# Designing a nanobody against Cmr5

The target is bacterial Cmr5, a protein associated with type III-B CRISPR systems. The site is a mostly helical surface where hydrophobic side chains lie among polar and charged ones.

Target sequence: MANKTLEQEIAKFAYEKVKNSSENDKRNFKKLPALIITNGLIPTLAYYKEERNIYEAISDWLKNKKLIEGDALNYLLNSHSETLRRATLEVLKLSEYLKRFSEIEGE

Starting nanobody: QVQLQESGGGLVQAGGSLRLSCAASGHTFEDYSMGWFRQAPGKEREFVGAIVLALGITSYADSVKDRFTISRDNAKNTVYLEMNNLKPEDTAVYYCAANDIAPRRFANPGSIEYWGQGTQVTVSS

This is the structural model for those sequences.
Amino acid sequence: MANKTLEQEIAKFAYEKVKNSSENDKRNFKKLPALIITNGLIPTLAYYKEERNIYEAISDWLKNKKLIEGDALNYLLNSHSETLRRATLEVLKLSEYLKRFSEIEGE
Amino acid sequence: QVQLQESGGGLVQAGGSLRLSCAASGHTFEDYSMGWFRQAPGKEREFVGAIVLALGITSYADSVKDRFTISRDNAKNTVYLEMNNLKPEDTAVYYCAANDIAPRRFANPGSIEYWGQGTQVTVSS
Repeated sequence: MANKTLEQEIAKFAYEKVKNSSENDKRNFKKLPALIITNGLIPTLAYYKEERNIYEAISDWLKNKKLIEGDALNYLLNSHSETLRRATLEVLKLSEYLKRFSEIEGE
Repeated sequence: QVQLQESGGGLVQAGGSLRLSCAASGHTFEDYSMGWFRQAPGKEREFVGAIVLALGITSYADSVKDRFTISRDNAKNTVYLEMNNLKPEDTAVYYCAANDIAPRRFANPGSIEYWGQGTQVTVSS
């Protein structure tokens, strides 16, 4: 079987999360890259702790990349800076796709 | 060790444009964010905007959104701040800043790893 490229994998994952998301979720997805850049990944996760769809999109992706186990916030709070750096870059990449698809699906 | 050198500051009329540059030397920058802060007289240093060098993703303070643009030239290890429709309120010393992408708050000056020396931007009315 042909393997998907890394870009196809991220794009497909983000599209599926956005396609079934609410308008509130789409607003949150649009803010995600900027929030991570300005505040960092851990504060962003804490901010969205009760926003199930946003939190799970981030958590599921990080589990797919084997960068976390269990609860994302708890795991990353106790992780080494290298793991947190890798996780931050992966979530930033995902967040651009989430934002772009949210802009397309409806403002 | 990272060294940052700003250039491009000066005097400009309100409504005008100016482009600042920040050249970085030393360390590889793949894992860094770079950005800009400014400090007006009598005020604290405030976040203007940032770019994630590996990804090109940007973020801006609300006060400059839609007027300022950050771009990069990775071949030159240089980040630019294009400032359009300048207002007297934009008068400040502008500082280049760089941080490891790790989970420090880039918008917090106390978390910044590397600073430039600053360049003065003055907007006359």

All structures and binding outcomes here are computed predictions, not measurements. Numbering is sequential along each chain rather than by an antibody scheme. Changes are always in the binder, and the starting nanobody is the first working design.

## Variant 1

Problem: Should V52->I + D100->G go into affinity maturation?

Solution: No; predicted binding weakens. In CDR2, V52 packs against target I37 and L92, while D100 in CDR3 forms a salt bridge with target R85. Glycine cannot make that bridge, but the variant has no reliable pose, so the cause is uncertain.

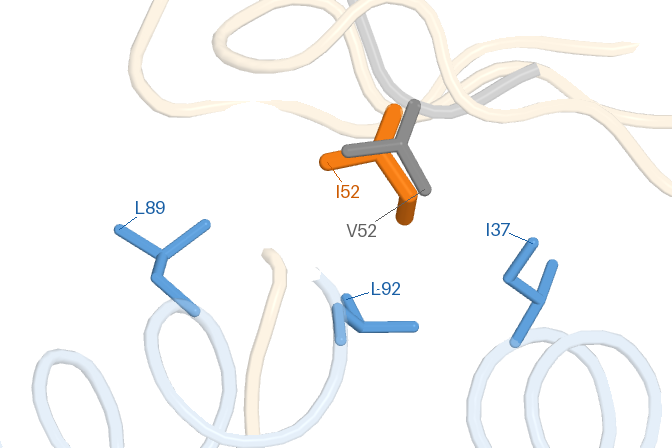
V52->I near target I37, L89 and L92, with the old side chain gray, the new one orange and target residues blue. Dashes in these pictures mark polar contacts in a single prediction; some don't hold up in repeat predictions, and the text doesn't count them.

## Variant 2

Problem: Would one anticipate lower predicted affinity with V52->L?

Solution: Yes, it is predicted to bind less well. Again the binder cannot be placed confidently. Leucine is hydrophobic like valine but larger, so the space beside target I37 and L92 may be tight.

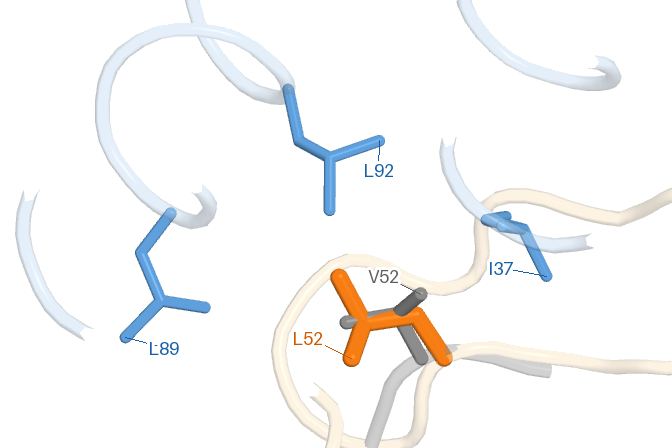
V52->L near target I37, L89 and L92.

## Variant 3

Problem: Does D31->K + T58->L undermine the working design?

Solution: Yes, it is predicted to. D31 in CDR1 rests against target R85, and T58 in CDR2 grazes target I37. Lysine might repel the arginine, though paired changes and an uncertain pose leave this unsettled.

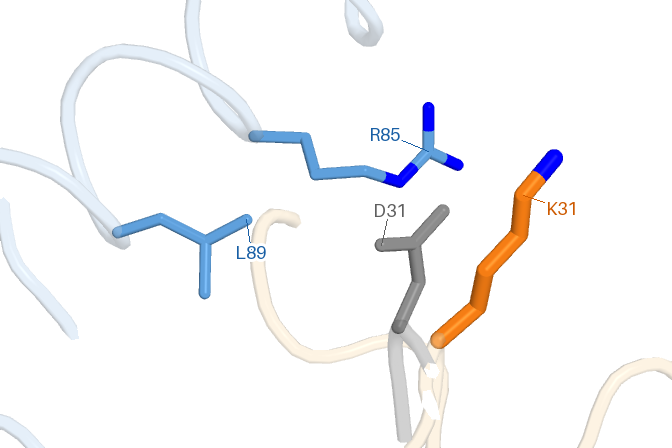
D31->K near target R85 and L89.

## Variant 4

Problem: Should I57->K + S59->W go into affinity maturation?

Solution: No; modelled binding suffers. In CDR2, I57 contacts target I37, L92 and E96, and S59 meets target A34 and I37. No dependable pose emerges, but a charge and a bulky ring may fit this largely nonpolar patch poorly.

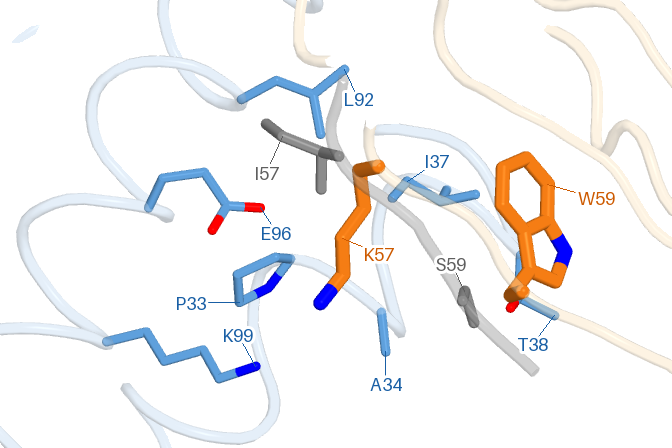
I57->K + S59->W near target A34, I37, L92 and E96.

## Variant 5

Problem: Is S33->T + P103->F expected to bind less well?

Solution: No; much better binding is expected, and this becomes the working design. In CDR3, P103 meets target L84, whereas F103 lies against target S81 and R85. T33 in CDR1 newly brushes target I37. Binder L55 gains target L89, while I101 loses it and I57 loses target I37. Neither change can be credited alone.

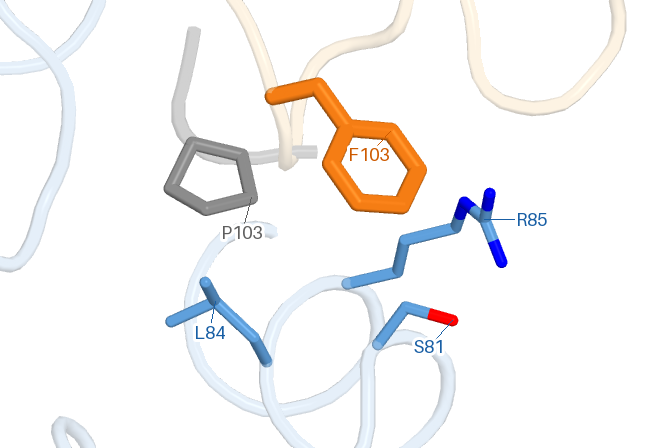
P103->F near target S81, L84 and R85.

## Variant 6

Problem: Does A54->N + S59->P undermine the working design?

Solution: Yes, predicted binding falls sharply. Both CDR2 positions keep their contacts, 54 faintly with target L89 and 59 with target A34 and I37. However, binder L55 loses target L89, and I57 trades target E96 for I37. Proline may distort the backbone, though asparagine could also contribute.

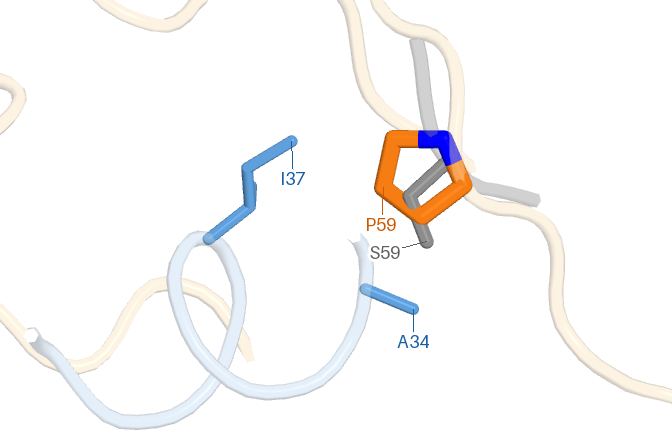
S59->P near target A34 and I37.

## Variant 7

Problem: Should L55->D go into affinity maturation?

Solution: No; it severely weakens predicted binding. L55 in CDR2 packs against target L89, L92 and K93, which aspartate only skims. A short, charged side chain probably covers the leucines poorly, even with a lysine nearby.

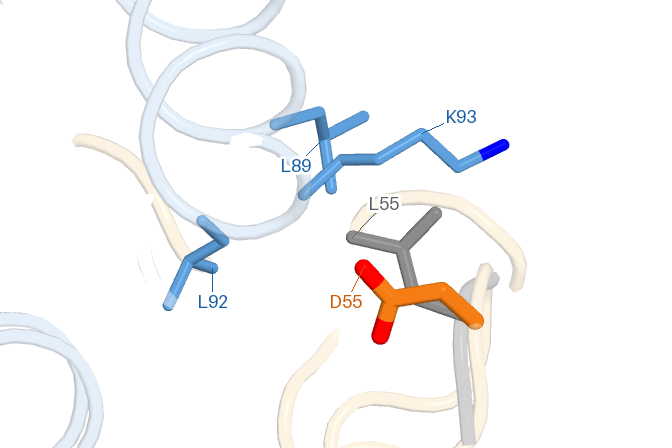
L55->D near target L89, L92 and K93.

## Variant 8

Problem: Would one anticipate lower predicted affinity with I101->F?

Solution: No, comparable binding is predicted, and the change is not kept. In CDR3, I101 contacts target T88 and L92; phenylalanine contacts target R85, T88 and L89. Binder D31 gains a salt bridge to target R85 and F103 reaches target L84, but framework F47 loses target T38 and A102 loses L84. Gains and losses may cancel.

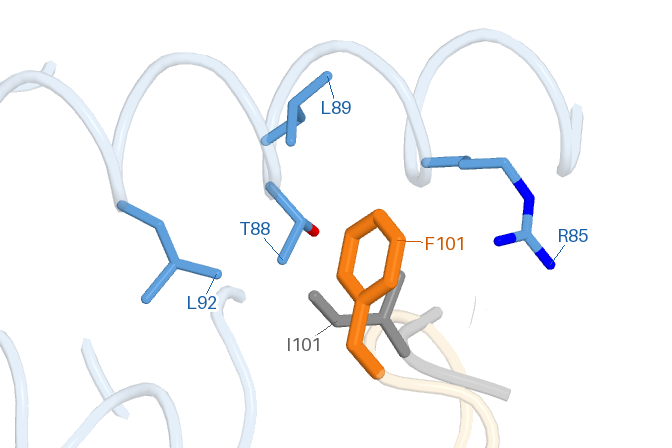
I101->F near target R85, T88, L89 and L92.

## Variant 9

Problem: Does S59->T + R104->P undermine the working design?

Solution: No, it improves predicted binding and becomes the working design. T59 still meets target A34 and I37. In CDR3, R104 has no steady contact, whereas proline nestles against target I37, T38, N39 and G40. Binder R105 gains a backbone hydrogen bond with target T38, and I101 shifts from target T88 to L89. Proline may hold the loop in a useful shape, but its effect is not isolated.

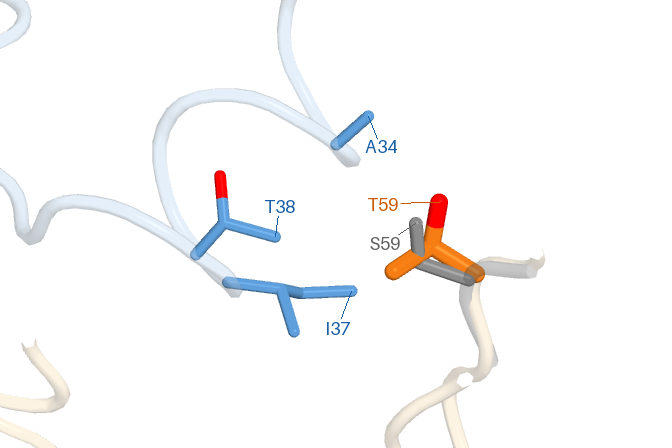
S59->T near target A34, I37 and T38.

## Variant 10

Problem: Should L55->T + F106->Y go into affinity maturation?

Solution: No; modelled binding declines. T55 keeps target K93 but loses L89 and L92. In CDR3, Y106 preserves phenylalanine's packing and backbone hydrogen bond with target T38, although binder R105 loses its bond. Reduced hydrophobic cover at 55 is the likelier cause.

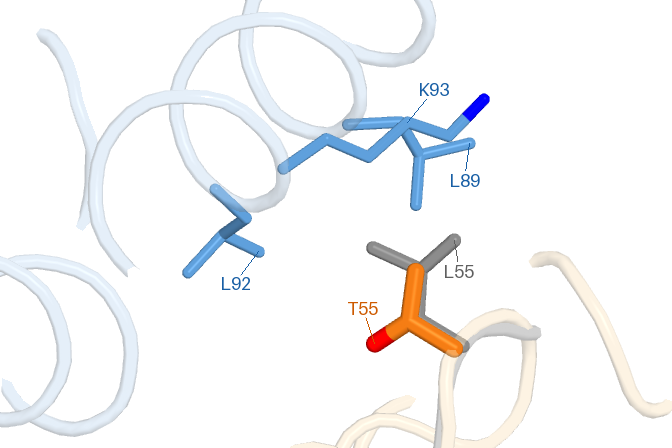
L55->T near target L89, L92 and K93.

## Variant 11

Problem: Is R105->K expected to bind less well?

Solution: No, similar binding is expected, and R105 stays. Lysine keeps the charge but gives up the backbone hydrogen bond with target T38, retaining only a faint contact. That bond appears dispensable.

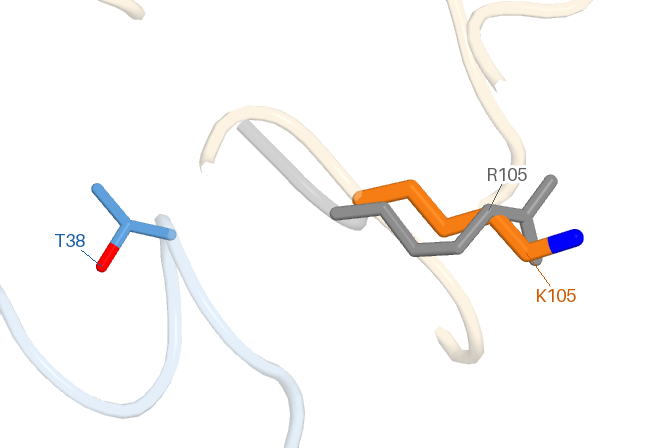
R105->K near target T38.

## Variant 12

Problem: Does L55->N + G110->A undermine the working design?

Solution: Yes, predicted binding drops steeply. Asparagine only grazes target L89, L92 and K93, where leucine packs. Position 110 in CDR3 has no steady contact either way, though binder P104 loses target T38 and N39. The result echoes the other polar replacements at 55, but an indirect effect of alanine remains possible.

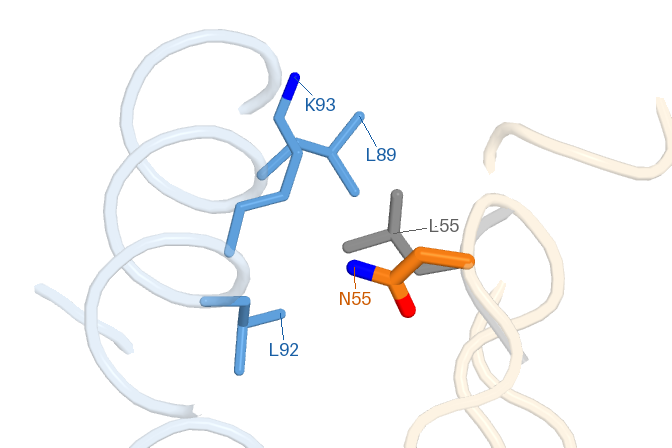
L55->N near target L89, L92 and K93.

## Variant 13

Problem: Should T58->V go into affinity maturation?

Solution: It is optional; predicted binding is about the same, and T58 stays. Both similarly shaped residues just brush target I37, so the hydroxyl seems to matter little.

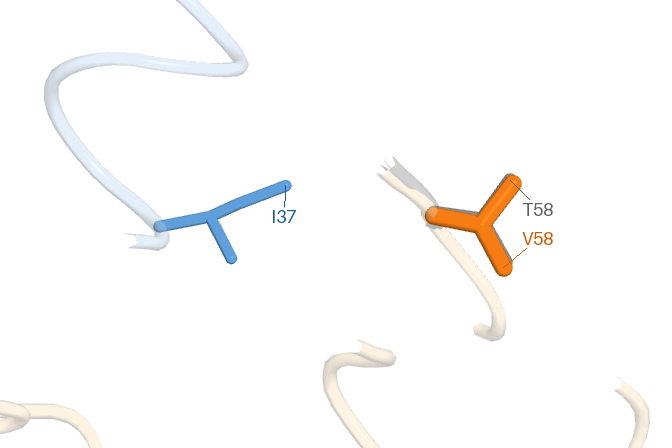
T58->V near target I37.

## Variant 14

Problem: Would one anticipate lower predicted affinity with F103->G + R105->S?

Solution: No, comparable binding is predicted, and neither change is kept. Glycine loses phenylalanine's contact with target L84, while S105 still hydrogen-bonds to the backbone of target T38. Binder P104 loses target I37 and T38, but A107 gains a backbone bond with T38. The loop may compensate, so the ring at 103 does not appear essential here.

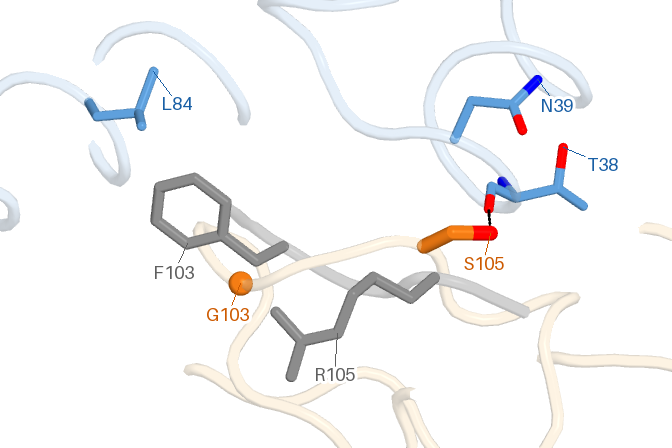
F103->G + R105->S near target T38, N39 and L84.

## Variant 15

Problem: Does F106->P undermine the working design?

Solution: Yes, predicted binding weakens. Proline still packs against target T38, but the backbone hydrogen bonds to it from binder positions 105 and 106 disappear. Proline has no amide hydrogen to donate and restricts the backbone, which plausibly explains the loss.

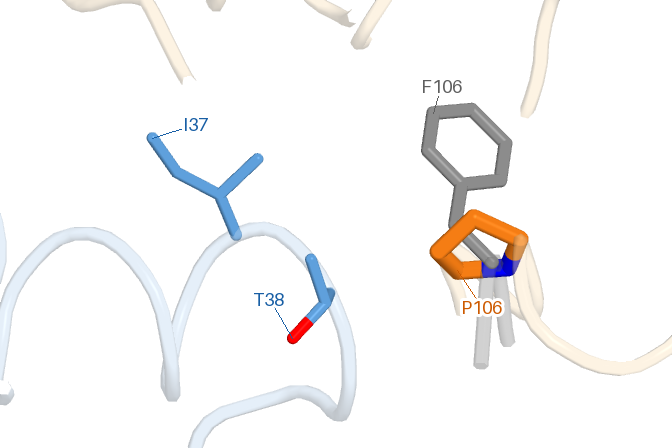
F106->P near target I37 and T38.

## Variant 16

Problem: Should I101->F go into affinity maturation on the current working design?

Solution: Yes; it boosts predicted binding and is kept. Isoleucine now contacts target R85 and L89; phenylalanine adds T88, and binder D31 forms a salt bridge with target R85. The same change is predicted to be neutral in variant 8, suggesting that its value depends on T59, P104 or both.

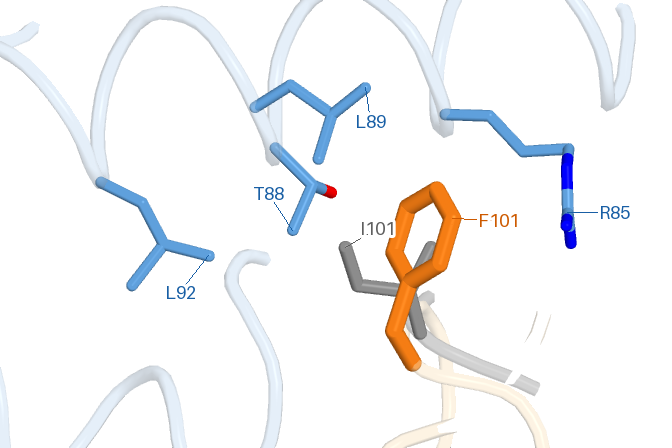
I101->F near target R85, T88, L89 and L92.

## What this target wants from a binder

The best design carries S33->T + S59->T + I101->F + P103->F + R104->P. It is predicted to bind far better than the start, with a confidently modelled interface.

Final nanobody: QVQLQESGGGLVQAGGSLRLSCAASGHTFEDYTMGWFRQAPGKEREFVGAIVLALGITTYADSVKDRFTISRDNAKNTVYLEMNNLKPEDTAVYYCAANDFAFPRFANPGSIEYWGQGTQVTVSS

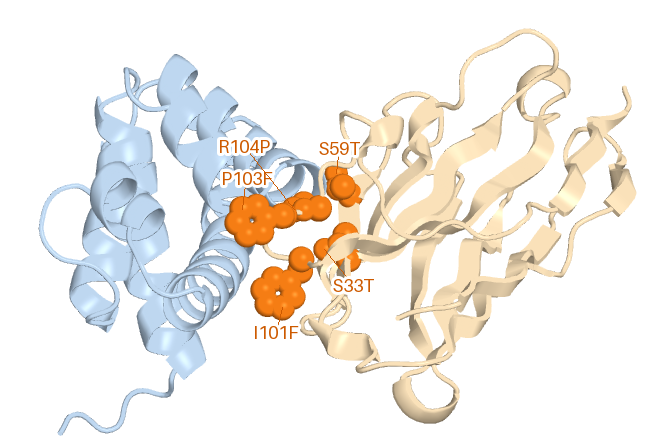
The whole final complex, with the target pale blue, the binder pale orange and side chains that differ from the start as orange spheres.

The predictions favor hydrophobic CDR2 side chains over target I37, L89 and L92: a compact valine at 52, leucine at 55 and probably isoleucine at 57. A small residue such as threonine at 59 suits target A34 and I37.

Around target R85, the favored design has acidic D31 and D100, each tested only in paired changes, with aromatic F101 spanning target R85, T88 and L89. Near target T38, it has P104 and a residue at 106 that can make a backbone hydrogen bond. Binder positions 58, 103 and 105 appear more tolerant.

The predictions argue against polar residues at 55, extra bulk at 52 and proline at 106, and more tentatively against proline or tryptophan at 59.